How does a small protein take hold of a surface that is part exposed strand, part greasy helix and part acidic loop? Backbone groups need hydrogen-bond partners, nonpolar side chains need cover, and carboxylates are costly to pull out of water. That is the problem posed by our target, a PqqD family protein from the TACK group.

Here is the target sequence, which may be one domain of the protein: MESGEVPGPRWNEVYRKKGVEVGVDKGDFIIAVDEERAYALAPAVYYVWSMCDGETSIGKIVENIAQNIEEEIDINTLYNAVVDIIDKLVEVSLLEKVS

And here is the 88-residue minibinder we start from: MSEEEREEVERQRAVRLQRRWRDGPEAFRTRRIPFDGFSPGRTHNIRLKILPMLRAKVEALRAKGHLEHAEFFQRMHDALLAVVDAEQ

In the starting model, the binder's first and third helices lie against target strands and loops, its short strand pairs with the target's backbone, and the following loop and second helix meet the target's helices. Every structure and outcome here is computed, so each verdict comes from a prediction and not from a measurement. Each candidate is made by mutating the best design so far, which we call the parent.

## Candidate 1: T30->V + F72->S

We begin with two mutations. On the binder's strand, T30 rests against target A38, while F72, in its third helix, touches target V22. Predicted affinity is lower, so we keep the starting design. The binder docks differently, with V30 against target Y39, L41 and V45, and S72 without a lasting partner. We cannot divide the blame from this pair alone.

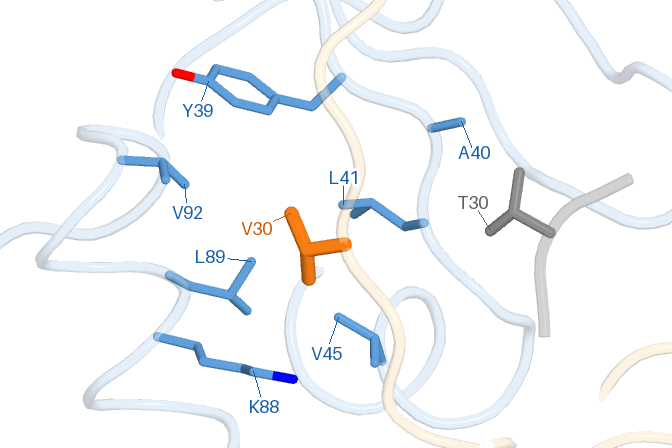
T30->V near target Y39, L41 and V45, with the old binder laid onto the new pose; in close-ups the old side chain is gray, the new one orange and target residues blue. Throughout, dashed lines are the polar contacts of just the one model drawn; the text follows the consensus of the predictions, so the two can differ.

## Candidate 2: R16->K + N45->V

In the binder's first helix, R16 forms a salt bridge with target E35; in its second, N45 hydrogen-bonds to target N68. Together the mutations are predicted to stabilize the complex, and this becomes the parent. K16 has no steady contact, and V45 leans on target P43. The new nonpolar contact might help, but neither mutation is tested alone.

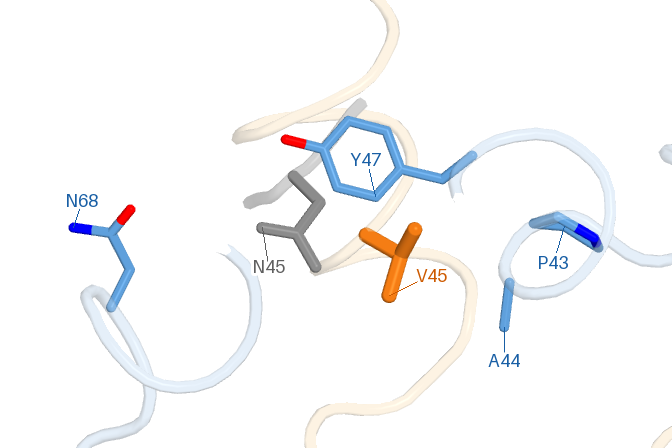
N45->V beside target P43, A44, Y47 and N68.

## Candidate 3: W21->L + R29->N

Binder W21, in the first helix, covers target V22 and I30, and strand residue R29 pairs its backbone with target E36 and A38. This candidate has lower predicted affinity and is dropped. N29 keeps the pairing, but L21 trades target I30 for V20, which binder A14 and L17 no longer touch. Perhaps the smaller side chain reseats the helix, although N29 may also contribute.

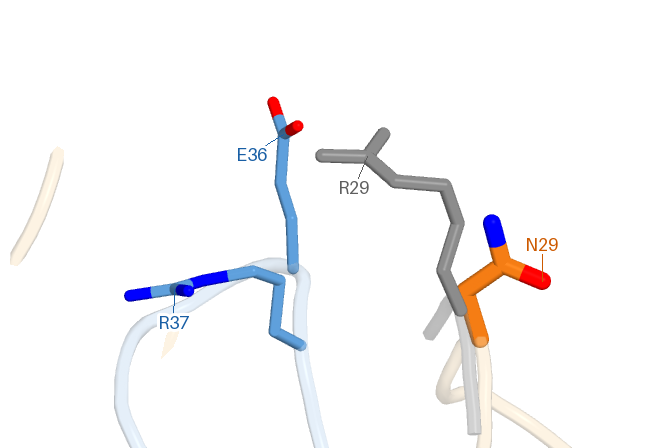
R29->N beside target E36 and R37.

## Candidate 4: F28->H

Now to the loop before the binder's strand, where F28 nestles among target A32, E35, E36, R37 and A38. Histidine is predicted to destabilize the complex, so the parent stays. H28 finds no steady partner, and its neighbor R29 loses its backbone bonds to target E36 and A38. The more polar ring probably fails to pin down the start of the strand.

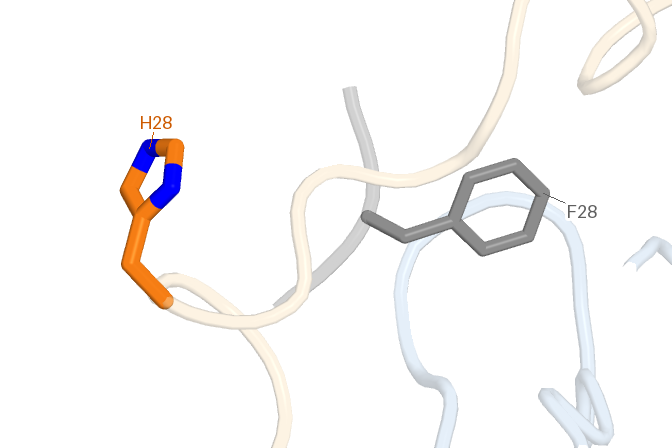
F28->H, with the old binder laid onto the new pose and no target residue close enough to draw.

## Candidate 5: I33->K

At the strand's far end, binder I33 touches target Y39, L41, K88 and V92 and bonds to the backbone of A40. Predicted affinity is about the same, and we keep isoleucine. K33 retains only target Y39 and V92, while binder H44 and K49 gain contacts with target E70 and N64, respectively. Lysine's long carbon chain may partly stand in for isoleucine.

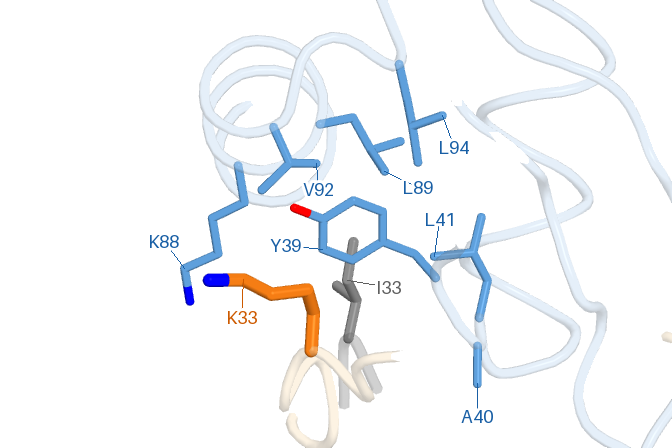
I33->K among target Y39, A40, L41, K88 and V92.

## Candidate 6: T30->V

Here the mutation of binder T30, which lies against target A38, comes by itself. Predicted affinity is far lower, and the parent stands. The binder can no longer be placed reliably, so we have no new contacts to read. Valine is nearly threonine's shape, with a methyl replacing the hydroxyl, which suggests that the hydroxyl matters.

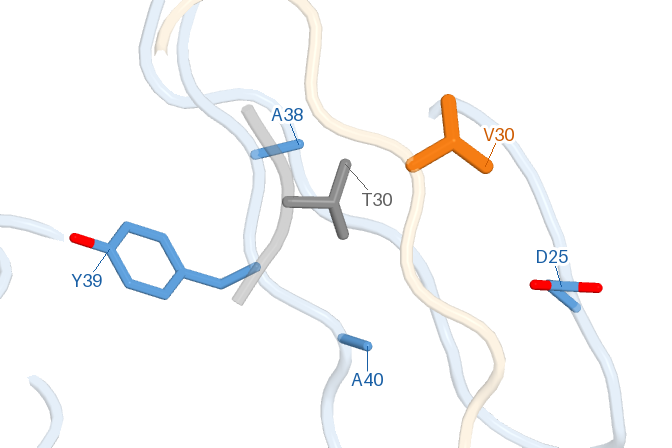
T30->V near target D25, A38, Y39 and A40, with the variant laid onto the parent's pose.

## Candidate 7: F28->I

Suppose binder F28, set against target A32 and the stretch from E35 to A38, becomes isoleucine. The mutation is predicted to destabilize the complex greatly and is discarded. I28 makes no lasting contact, and binder R20 lets go of target E35. Being hydrophobic is apparently not enough; the site seems to need phenylalanine's reach and flat face too.

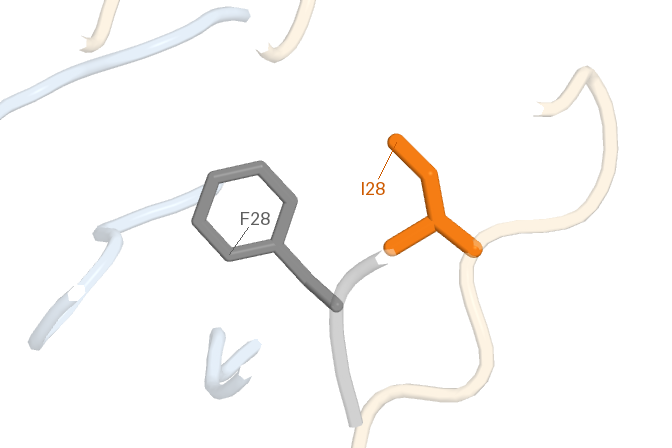
F28->I, with the old binder overlaid on the new pose and no target residue within drawing range.

## Candidate 8: R31->Q

In mid-strand, binder R31 pairs with the backbone of target A38 and A40 and lies along Y39. Predicted affinity hardly moves, so the parent is unchanged. Q31 preserves all these contacts, suggesting that the positive charge adds little here.

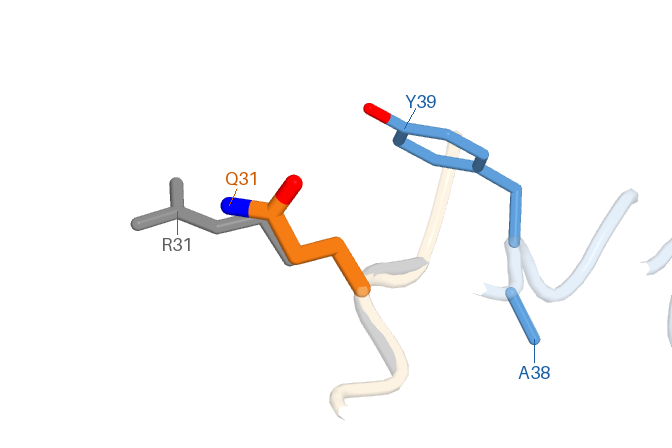
R31->Q beside target A38 and Y39.

## Candidate 9: R13->Y

Back in the first helix, binder R13 hydrogen-bonds to the backbone of target V33. With tyrosine, predicted affinity is higher, and we carry it forward. Y13 lies against target E35 and hydrogen-bonds to it, and binder K16 gains a salt bridge to the same glutamate. Farther off, binder F38 picks up target A81 and I85. A better-surrounded E35 plausibly explains the gain.

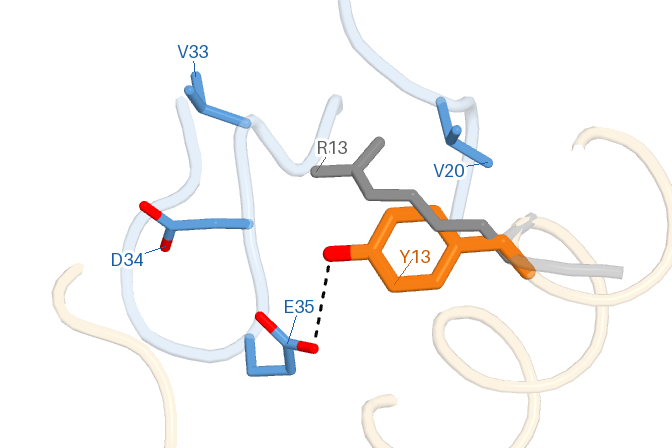
R13->Y near target V20, V33, D34 and E35.

## Candidate 10: R20->K + F28->E

Binder R20, in the first helix, hydrogen-bonds to the backbone of target E35, while F28 fills its niche by target A32 and E35 through A38. The result is a far lower predicted affinity, and neither mutation is kept. K20 still touches E35 but loses the hydrogen bond, E28 disengages, and binder R29 loses its backbone pairing. A carboxylate beside an acidic loop is a likely culprit, though K20 may share responsibility.

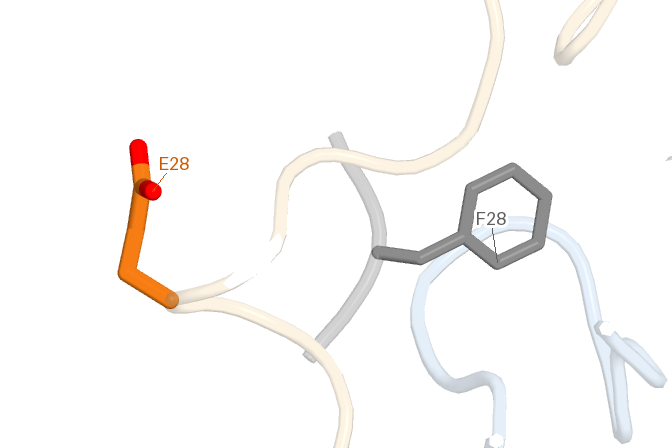
F28->E, with the old binder laid onto the new pose and no target residue near enough to show.

## Candidate 11: V45->R

In the second helix, binder V45 sits against target P43. Arginine is predicted to stabilize the complex, giving us a new parent. R45 forms a salt bridge with target E70, and binder I33 regains a backbone bond to target A42, although binder F38 slips off target A81 and I85. A polar side chain may suit this acidic loop better than valine does.

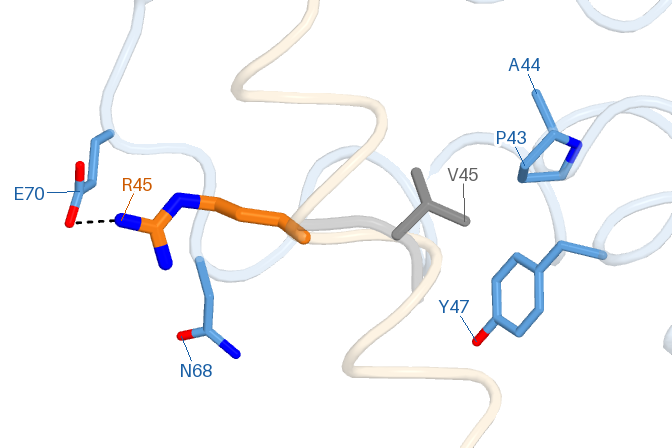
V45->R among target P43, Y47, N68 and E70.

## Candidate 12: R45->N

What if binder R45, paired with target E70, returns to the original asparagine? Predicted affinity is essentially level, and arginine stays. N45 touches target I69, so the salt bridge looks dispensable, and polarity may be what counts. This also casts doubt on valine as the source of the gain in candidate 2, though the background has since changed.

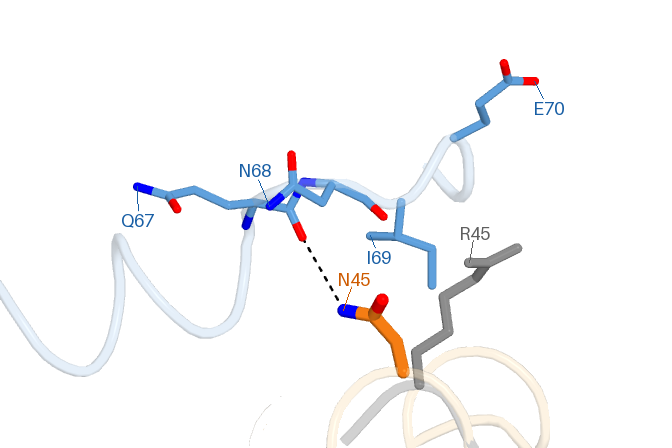
R45->N beside target Q67, N68, I69 and E70.

## Candidate 13: F35->N

Just past the binder's strand, F35 sits among target A44, V45, A81 and I85, a nonpolar patch between helices. Asparagine is predicted to destabilize the complex severely, so we keep the parent. No dependable binding arrangement emerges. A small polar amide presumably cannot replace the ring's hydrophobic burial.

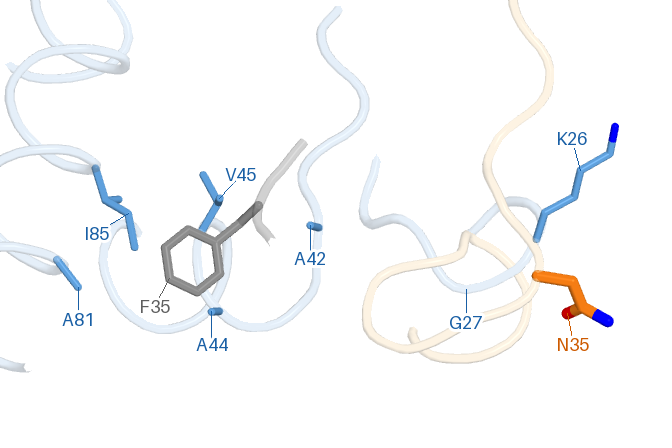
F35->N near target A44, V45, A81 and I85, with the variant laid onto the parent's pose.

## Candidate 14: R42->L

Binder R42, in the second helix, touches target I69 and I73 and forms a salt bridge with E71. Leucine makes little difference to predicted affinity and is not adopted. Of those partners L42 keeps only I69. The charge pair may be worth little because water competes for it.

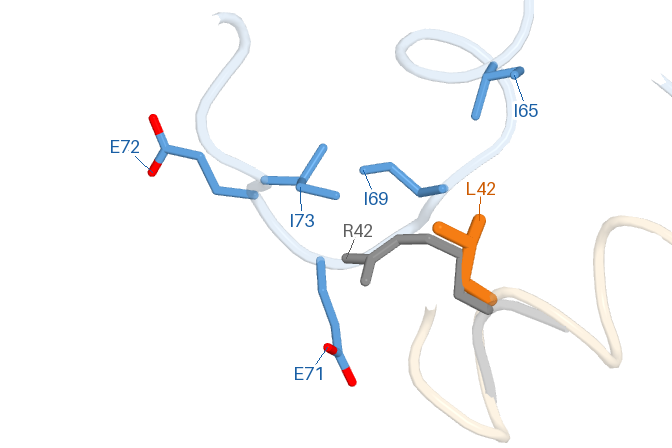
R42->L near target I65, I69, E71 and I73.

## Candidate 15: F35->H

This time binder F35, in contact with target A44, V45, A81 and I85, becomes histidine. Predicted affinity comes out much lower, and phenylalanine remains. The binder's placement is too uncertain to interpret. Taken with asparagine, this suggests that the patch needs nonpolar bulk, which a smaller, polar ring does not supply.

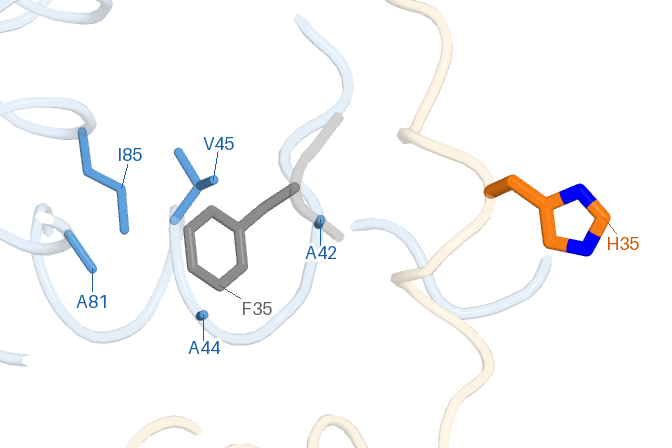
F35->H near target A42, A44, V45, A81 and I85, with the variant overlaid on the parent's pose.

## Candidate 16: F72->V

In the third helix, binder F72 lies across target E21, V22 and G23. We see no appreciable change in predicted affinity, and the parent holds. V72 still reaches target V22, so a smaller nonpolar group seems sufficient here.

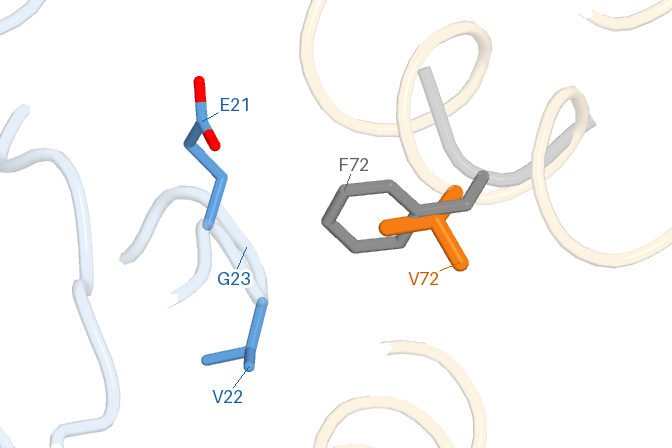
F72->V beside target E21, V22 and G23.

## Candidate 17: R32->K

On the strand, binder R32 rests on target A40 and forms a salt bridge with target D28. Lysine gives a far lower predicted affinity and is rejected. The binder shifts, K32 meets target Y39 instead, and binder F28 loses target E36 and R37. Since the charge is conserved, arginine's reach and broad hydrogen-bonding tip are probably what matter.

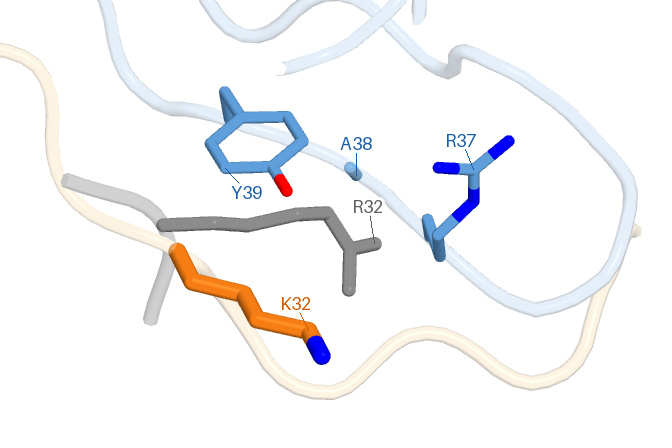
R32->K near target R37, A38 and Y39, with the old binder laid onto the new pose.

## Candidate 18: W21->Y

Binder W21 spans target V22 and I30 from the first helix. With tyrosine, predicted affinity is about unchanged, and we retain tryptophan. Y21 covers the same residues, whereas leucine lost I30, so either large aromatic seems able to bridge them.

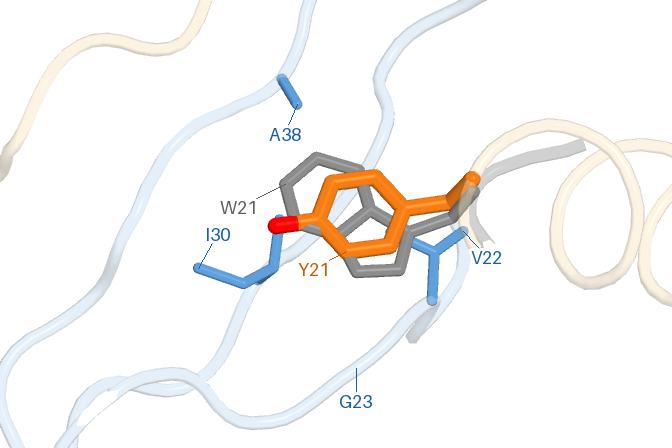
W21->Y among target V22, G23, I30 and A38.

## What this target wants

Our best design is candidate 11, which differs from the start by R13->Y + R16->K + N45->R. Its predicted affinity is far higher than the starting design's, and its interface is modelled with confidence.

Here is its sequence: MSEEEREEVERQYAVKLQRRWRDGPEAFRTRRIPFDGFSPGRTHRIRLKILPMLRAKVEALRAKGHLEHAEFFQRMHDALLAVVDAEQ

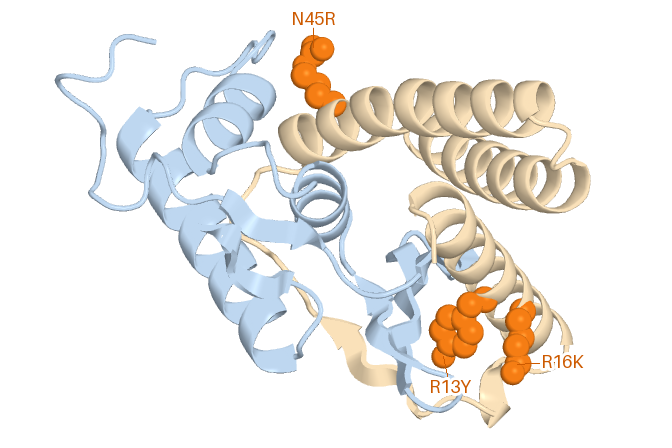
The final complex, with the target pale blue, the binder pale orange and the side chains that differ from the start as orange spheres.

The predictions favor a binder strand paired with the target's backbone from E36 to A42, held by a phenylalanine at each end. Binder F28 sits by target A32 and E35 through A38, and binder F35 covers target A44, V45, A81 and I85. Between them, the binder does best with threonine at 30 and with arginine at 32, facing target D28.

Around that core, the models favor partners for the acidic loops: a tyrosine at binder position 13 for target E35, and a polar residue at 45, either arginine or asparagine, near target I69 and E70. Lysine at binder position 16 comes along, its own contribution untested. There is more freedom elsewhere in the binder, where 21 accepts tyrosine, 31 glutamine, 33 lysine, 42 leucine and 72 valine.

What should we avoid? The predictions argue against polar replacements for either anchoring phenylalanine, and against three binder mutations that look mild on paper: F28->I, T30->V and R32->K. Along this strand, matching a residue's greasiness, shape or charge alone does not preserve predicted affinity.